# Reading an antibody interface on Acetivibrio CheW

The starting design was an antibody Fv modelled against CheW, a chemotaxis coupling protein from Acetivibrio. The structures and binding effects described here all come from computation, and none should be taken as a laboratory result.

Target sequence: MSQQYVIFKLNDKYFGVNIAHVMEIIWPQKVFKVPDTPPYVEGLINVRGKVFALLNLKEKFRLPDTKVMDEEAKMIIVMINSKTLAFMVDVVEEIISIEDEEIVAVSDSSLSHCKKYLKGTAKFGDRSILLIDFEPILNETQK

Starting design: VH: DVQLQESGPSLVKPSQTLSLTCSVTGDSVSNDDWSWIRKFPGNRLEYMGYVLQDGETFYNPSLKSRISITRDTSKNQYYLDLNSVTTEDTATYYCANVNGEYWGQGTLVTVSA VL: DIVLTQSPATLSVTPGNSVSLSCRASQSVRIFLHWYQQKSHESPRLLIKFIKLRESGIPSRFSGSGSGTDFTLSINSVETEDFGMYFCQQSVRRPLTFGGGTKLEIK

This is the structural model for those sequences.
Amino acid sequence: MSQQYVIFKLNDKYFGVNIAHVMEIIWPQKVFKVPDTPPYVEGLINVRGKVFALLNLKEKFRLPDTKVMDEEAKMIIVMINSKTLAFMVDVVEEIISIEDEEIVAVSDSSLSHCKKYLKGTAKFGDRSILLIDFEPILNETQK
Amino acid sequence: DVQLQESGPSLVKPSQTLSLTCSVTGDSVSNDDWSWIRKFPGNRLEYMGYVLQDGETFYNPSLKSRISITRDTSKNQYYLDLNSVTTEDTATYYCANVNGEYWGQGTLVTVSA
Amino acid sequence: DIVLTQSPATLSVTPGNSVSLSCRASQSVRIFLHWYQQKSHESPRLLIKFIKLRESGIPSRFSGSGSGTDFTLSINSVETEDFGMYFCQQSVRRPLTFGGGTKLEIK
């Protein structure tokens, strides 16, 4: 079974999200700060009258906050089971097909704390791609 | 449903300012990002600029000192001002949301002495 | 500015046959390549976004493919309502730019 993934970067790492869960890929929007939220919540964005929580995935995954390539930065909005969230990415690279059989368990010990948010890894060319499962993240941020 | 309608002069003299209005119905002008696009004779399309939901603007560098895009939420309209026009500004002008889902019908503006 | 070069400039086809329209970018546009149709006396209509995602209401005979700098719009079994202009457009970098267009006309 082959599924299509949107490939993006956070710092020097490659990530993927199933395109079936992507609502929108947009230019960075103004962020409205909300008090008393977890550190990984940047705030809210308003996209054509709909409000989405904007998460900082670098903070959520405990990655270094390297500020690169503002010109190529985008926001991605995902929806699973009517739950939504948005997040900033450094670059959106491409859409690729990945066979389910090509997905293997995450073996990088530096990622042990976020394995529950990862469907697994896959190779594409010389790149290792971390496939994100947003359902656990959505369940944690929305009840 | 969202509908867009351009209005303004069909004839403008060189060196004058071209001013167009886009009237938005079916949603608030504050709920989307709105653009102006023009089609020259010979079918070339040019993205002129846009105004974001939060009021920030982007203008095509080829037009940056001549163009202004503004909006009025009380009238549910947004506007194009293009200064110091020449005959090379003759085109059909469209308003559209930035994602390209909604377009006005277009208005032909001729710049002629 | 990113230049999008469409070819051919004009494509004549008998209804029922299939066609492919080319769009080449002067530098990578990654996935930010979109296709519009414009029929005579109408406004442009978004067909396909992000290379290959059909907009709601667009028939399945329209499909997009490509990557990086080379992109194709395919129309399987062209119908009479498909004749008109087709434009590619990039949104990876400002200013947003359109290709020069391909005219699809009846043979």

HC and LC denote the heavy and light variable domains, each numbered sequentially rather than by an antibody scheme.

The LC made most of the contacts. In its first loop, LC R30 formed salt bridges with target E72 and E93, LC I31 lay against target V92, E94 and I95, and LC F32 met target I25, K74 and V92. In the second, LC F50, K52 and L53 covered target I25, I95 and I19, respectively. In the third, LC R93 paired with target E72, while LC R94 and L96 rested on target W27. HC N31 and Q53 added hydrogen bonds around target N46 and R48.

## Trial 1: LC L53→V

With LC L53→V, predicted affinity was essentially unchanged. The leucine, in CDR-L2, had rested against target I19, whereas the shorter valine only grazed it. That hydrophobic contact apparently contributed little, and the starting design remained the current lead.

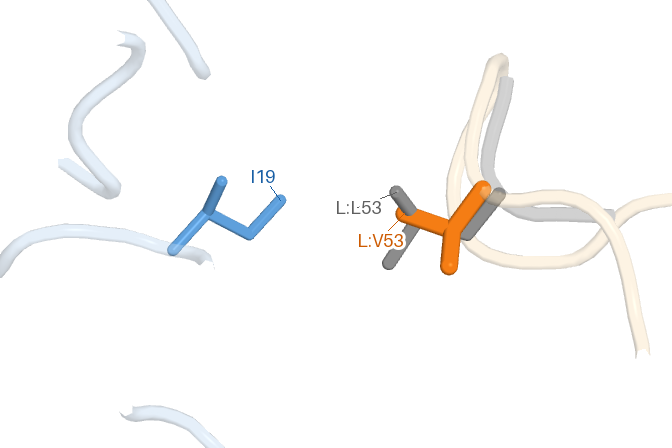
LC L53→V beside target I19, with the old side chain in gray, the new one in orange and target residues in blue. Here and below, any dashes link polar atoms that lie close in one sampled model; some don't hold up in repeat predictions, and the text doesn't count them.

## Trial 2: HC D33→N / LC R30→H / LC R94→V

HC D33→N / LC R30→H / LC R94→V gave much lower predicted affinity and was discarded. Histidine at LC 30 lay against target V91, V92 and E93, but the salt bridges to E72 and E93 were gone, as might be expected of a shorter, mostly neutral side chain. Valine at LC 94 lost target W27, although HC V98 now reached that ring. HC N33 brushed target Q29, where the aspartate had had no consistent partner. The lost charge pairing was a plausible cause, but could not be separated from the other changes.

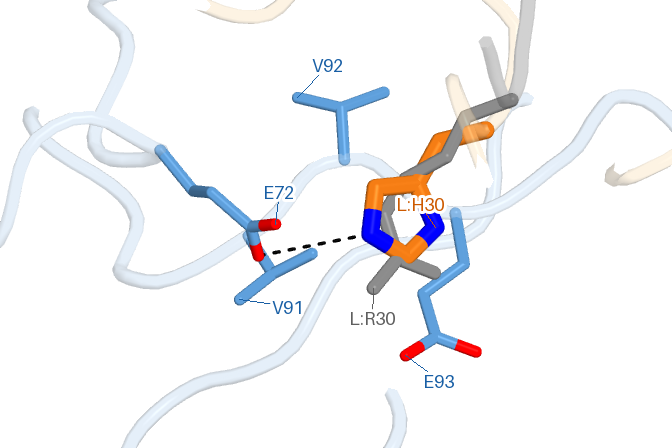
LC R30→H with target E72, V91, V92 and E93.

## Trial 3: LC F32→M / LC R94→K

Predicted affinity was lower for LC F32→M / LC R94→K, so neither was kept. Methionine retained target K74 and V92 but lost I25, while lysine still lay on target W27. Across the interface, HC Q53 lost its hydrogen bonds to target N46 and the R48 backbone, HC N31 gained one to N46, and HC E101 came close to the like-charged target E24. The cost may have come from this wider rearrangement as much as from either side chain.

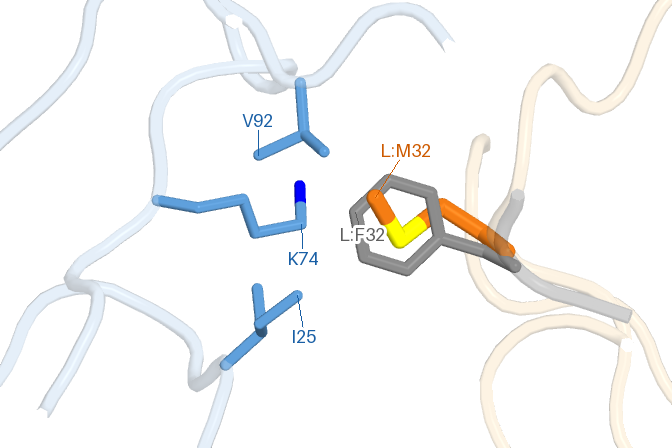
LC F32→M with target I25, K74 and V92.

## Trial 4: HC D33→S / LC R30→D

The pair HC D33→S / LC R30→D left predicted affinity far lower and was dropped. The complex could not be modelled reliably, so there were no new contacts to read. An aspartate in place of LC R30 would face target E72 and E93, probably turning attraction into repulsion. HC D33 had no regular target contact, though an indirect role remained possible.

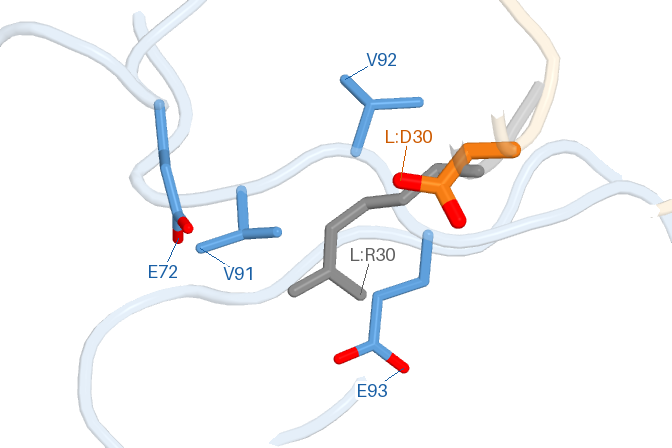
LC R30→D with target E72, V91, V92 and E93.

## Trial 5: LC I31→Y / LC R94→S

For LC I31→Y / LC R94→S, predicted affinity was again much lower, and the current lead stood. No dependable binding arrangement emerged. The isoleucine had fitted against the target strand carrying V92, E94 and I95, where a tyrosine may have been too bulky. Serine also lacked the length that had let arginine lie along target W27.

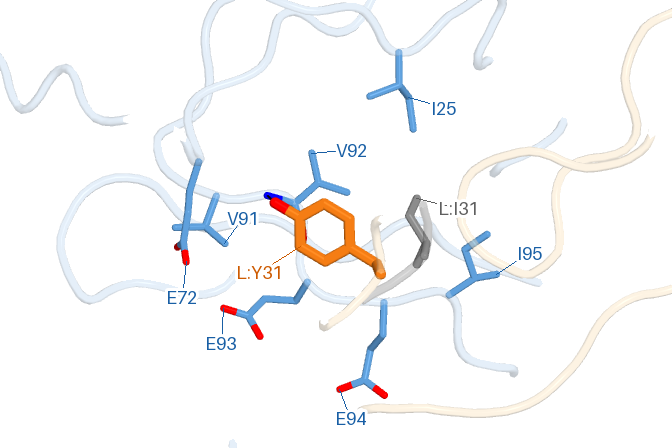
LC I31→Y with target I25, E72 and V91 through I95.

## Trial 6: HC D54→R / HC E101→K / LC S91→V

Combining HC D54→R / HC E101→K / LC S91→V lowered predicted affinity, and the set was rejected. HC R54 pressed against target K30, which the aspartate had only skimmed, bringing positive groups together. HC K101 lost the glutamate's faint contact with target R48. LC V91 grazed target W27 as the serine had, but no longer touched K74.

HC N31, D33 and L52 gained contacts with target N46, Q29 and W27, respectively, while HC Q53 lost its hydrogen bonds and LC R30 left target V91. Replacing acids with bases near target K30 and R48 was probably a poor electrostatic match.

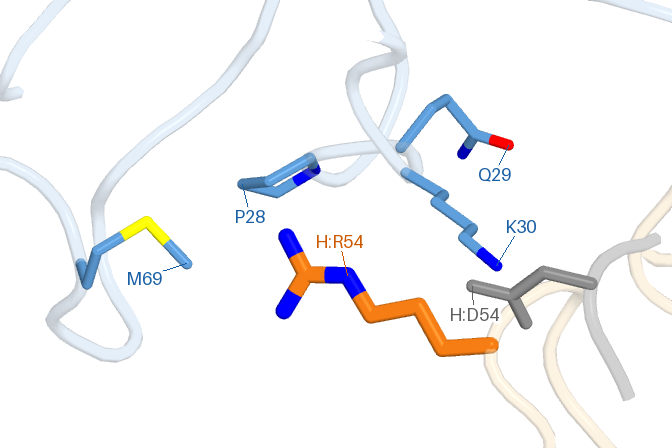
HC D54→R with target P28, Q29, K30 and M69.

## Trial 7: HC D33→N / LC I31→Y

HC D33→N / LC I31→Y came out with far lower predicted affinity and was not retained. Its placement on CheW was too uncertain to interpret. Tyrosine at LC 31 had now accompanied a large drop with different partners, consistent with crowding against the target strand. So had asparagine at HC 33, however, which left the blame unresolved.

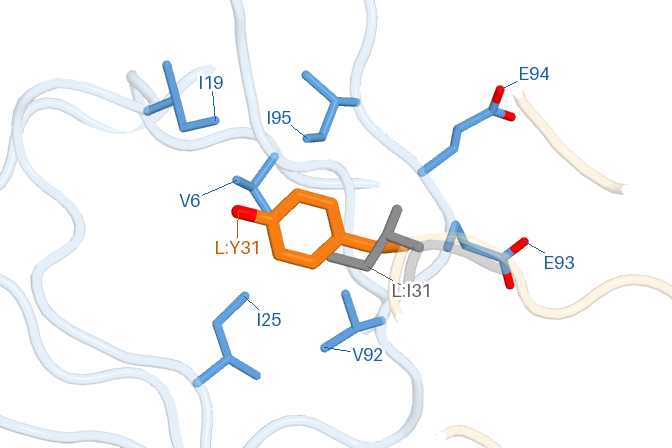
LC I31→Y with target V6, I19, I25 and V92 through I95.

## Trial 8: HC D32→T

The single mutation HC D32→T left predicted affinity about level. Both residues at this CDR-H1 position made only glancing contact with target R48, suggesting that the negative charge had been doing little. HC Q53 lost a hydrogen bond to target N46 at no evident cost. The starting design stayed the current lead.

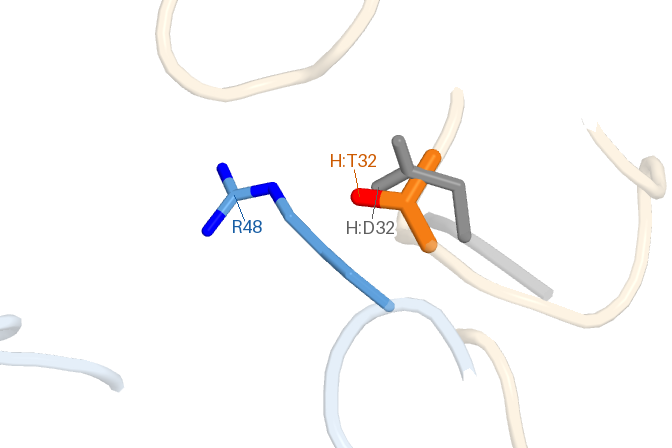
HC D32→T beside target R48.

## Trial 9: LC P95→H

Predicted affinity was higher with LC P95→H, and this variant became the current lead. Neither proline nor histidine touched the target consistently, so the contacts did not explain the gain. The position lies in CDR-L3 between LC R94 and L96, and removing proline's backbone constraint might have changed how those neighbours met target W27.

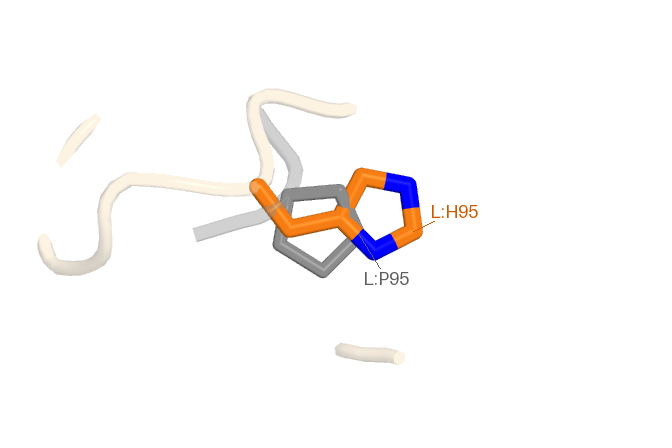
LC P95→H, with no target residue near enough to be drawn.

## Trial 10: LC F32→W / LC R94→S

Adding LC F32→W / LC R94→S made predicted affinity much lower, and both were set aside. The prediction did not settle on a trustworthy complex. Tryptophan may have overfilled the space among target I25, K74 and V92, while serine probably gave up the contact with target W27.

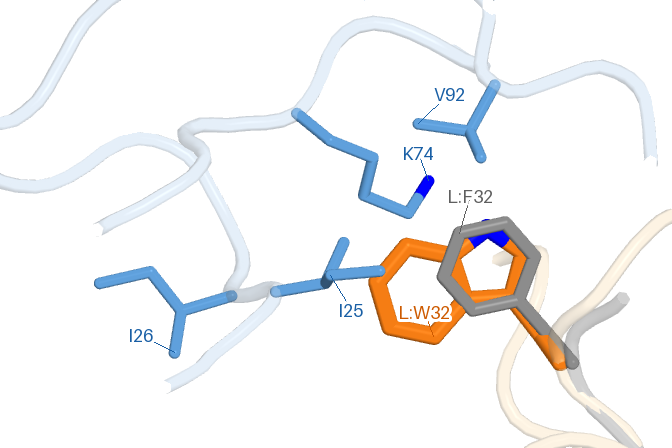
LC F32→W with target I25, I26, K74 and V92, the variant overlaid on the earlier design's pose.

## Trial 11: HC L52→F / LC F32→M / LC L96→M

Together, HC L52→F / LC F32→M / LC L96→M produced higher predicted affinity, and all were carried forward. Phenylalanine in CDR-H2 reached target W27, which the leucine had not contacted consistently. LC M96 stayed on that ring, and LC S91 gained a backbone hydrogen bond to the same residue. LC M32 kept target K74 but lost I25 and V92.

Fuller enclosure of the tryptophan was a reasonable explanation, although no mutation was tested alone. LC F32→M had also appeared in trial 3, so it may have been tolerated rather than helpful.

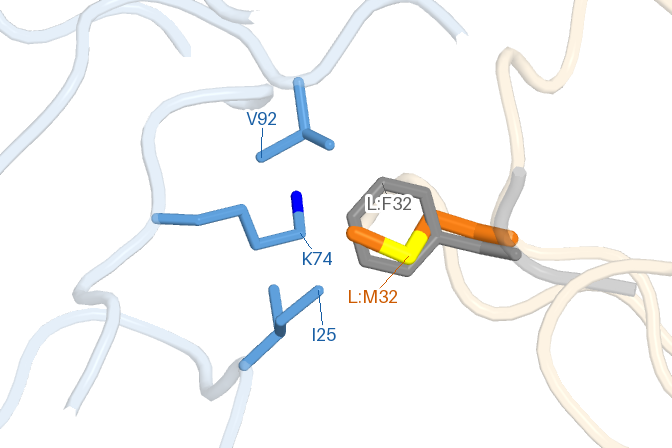
LC F32→M with target I25, K74 and V92.

## Trial 12: HC N99→S / LC K52→Q

With HC N99→S / LC K52→Q, predicted affinity was higher, making this the current lead. Glutamine kept the lysine's contact with target I95, added I19 and hydrogen-bonded to target Q4. A neutral amide plausibly suited this partly hydrophobic patch better than a charge. Serine in CDR-H3 still grazed target R48 but no longer brushed E24.

HC N31 and Q53 shifted some contacts from target R48 to N46, and LC R93 settled against target E72. Credit belonged to the pair, even if the glutamine offered the clearer explanation.

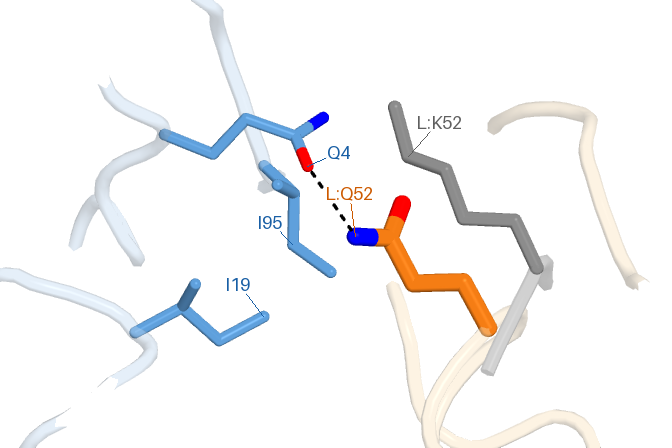
LC K52→Q with target Q4, I19 and I95.

## Trial 13: HC Q53→L / LC R30→L / LC S91→I

Much lower predicted affinity followed HC Q53→L / LC R30→L / LC S91→I, and the current lead was kept. LC L30 still touched target E93 but lost V91 and the salt bridges. HC L53 lay against target N46 without the glutamine's hydrogen bond to its backbone, while LC I91 preserved the backbone bond to target W27. HC N31 also lost its bond to N46, and LC V92 and R93 loosened from target E72. Hydrophobic side chains apparently could not stand in for the polar pairings.

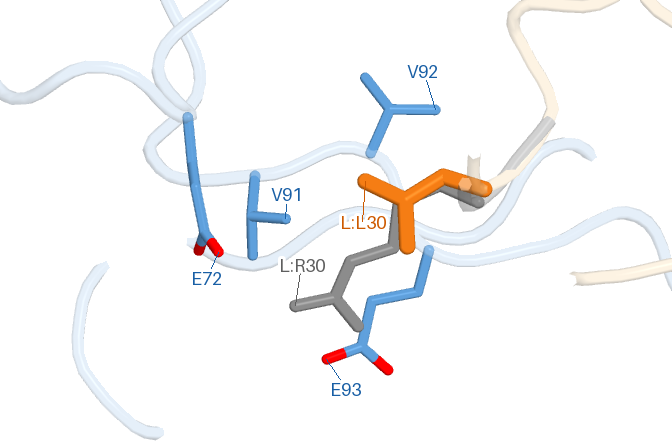
LC R30→L with target E72, V91, V92 and E93.

## Trial 14: LC I31→N / LC R93→F

LC I31→N / LC R93→F had far lower predicted affinity and was not adopted. Asparagine kept target I95 and made a backbone-to-backbone hydrogen bond with E93, but gave up the isoleucine's contacts with I25, V92 and E94. Phenylalanine lay against target E71 and E72 without the salt bridges arginine had made there. LC R30 gained target V92, while HC Q53 and LC V92 lost packing against target N46 and E72, respectively. Lost hydrophobic fit and lost charge pairing could each have contributed.

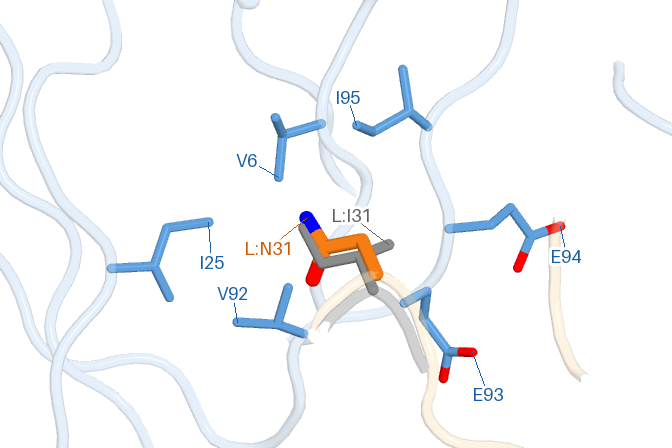
LC I31→N with target V6, I25 and V92 through I95.

## The final design

The best design came from trial 12 and carried HC L52→F / HC N99→S / LC F32→M / LC K52→Q / LC P95→H / LC L96→M. Its predicted affinity was far higher than the starting design's, and its interface was modelled with confidence.

Final design: VH: DVQLQESGPSLVKPSQTLSLTCSVTGDSVSNDDWSWIRKFPGNRLEYMGYVFQDGETFYNPSLKSRISITRDTSKNQYYLDLNSVTTEDTATYYCANVSGEYWGQGTLVTVSA VL: DIVLTQSPATLSVTPGNSVSLSCRASQSVRIMLHWYQQKSHESPRLLIKFIQLRESGIPSRFSGSGSGTDFTLSINSVETEDFGMYFCQQSVRRHMTFGGGTKLEIK

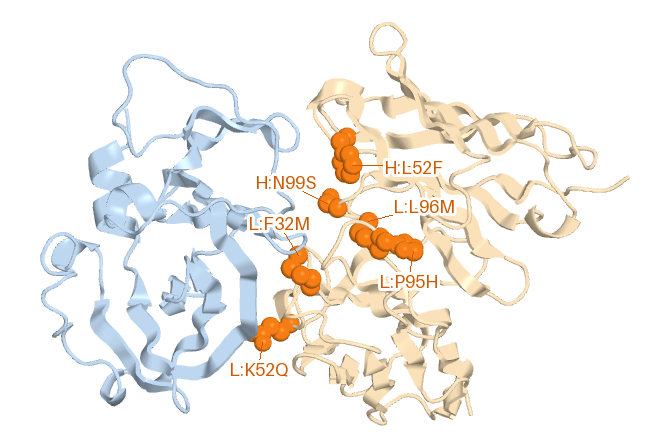
The final complex, with CheW in pale blue, the Fv in pale orange and side chains that differ from the start as orange spheres.

## What this target wants from a binder

The predictions favored long, positive side chains at LC 30 and 93, facing target E71, E72 and E93. They also favored a medium-sized hydrophobe at LC 31 against target I25, V92 and I95, with methionine or phenylalanine beside it at LC 32. Target W27 was best surrounded by aromatic and long side chains, in the final model HC Y50, F52 and V98 with LC R94 and M96. Neutral amides suited the polar edges, with LC Q52 at target Q4 and HC N31 and Q53 around target N46, while HC E101 paired with target R48. Histidine was preferred to proline at LC 95, for reasons that remained unclear.

The predictions argued against removing the LC arginines at 30, 93 or 94, placing tyrosine or asparagine at LC 31 or tryptophan at LC 32, replacing HC D33, and adding positive charge near target K30 and R48. These warnings all came from combined mutations, so they are less certain for any one position.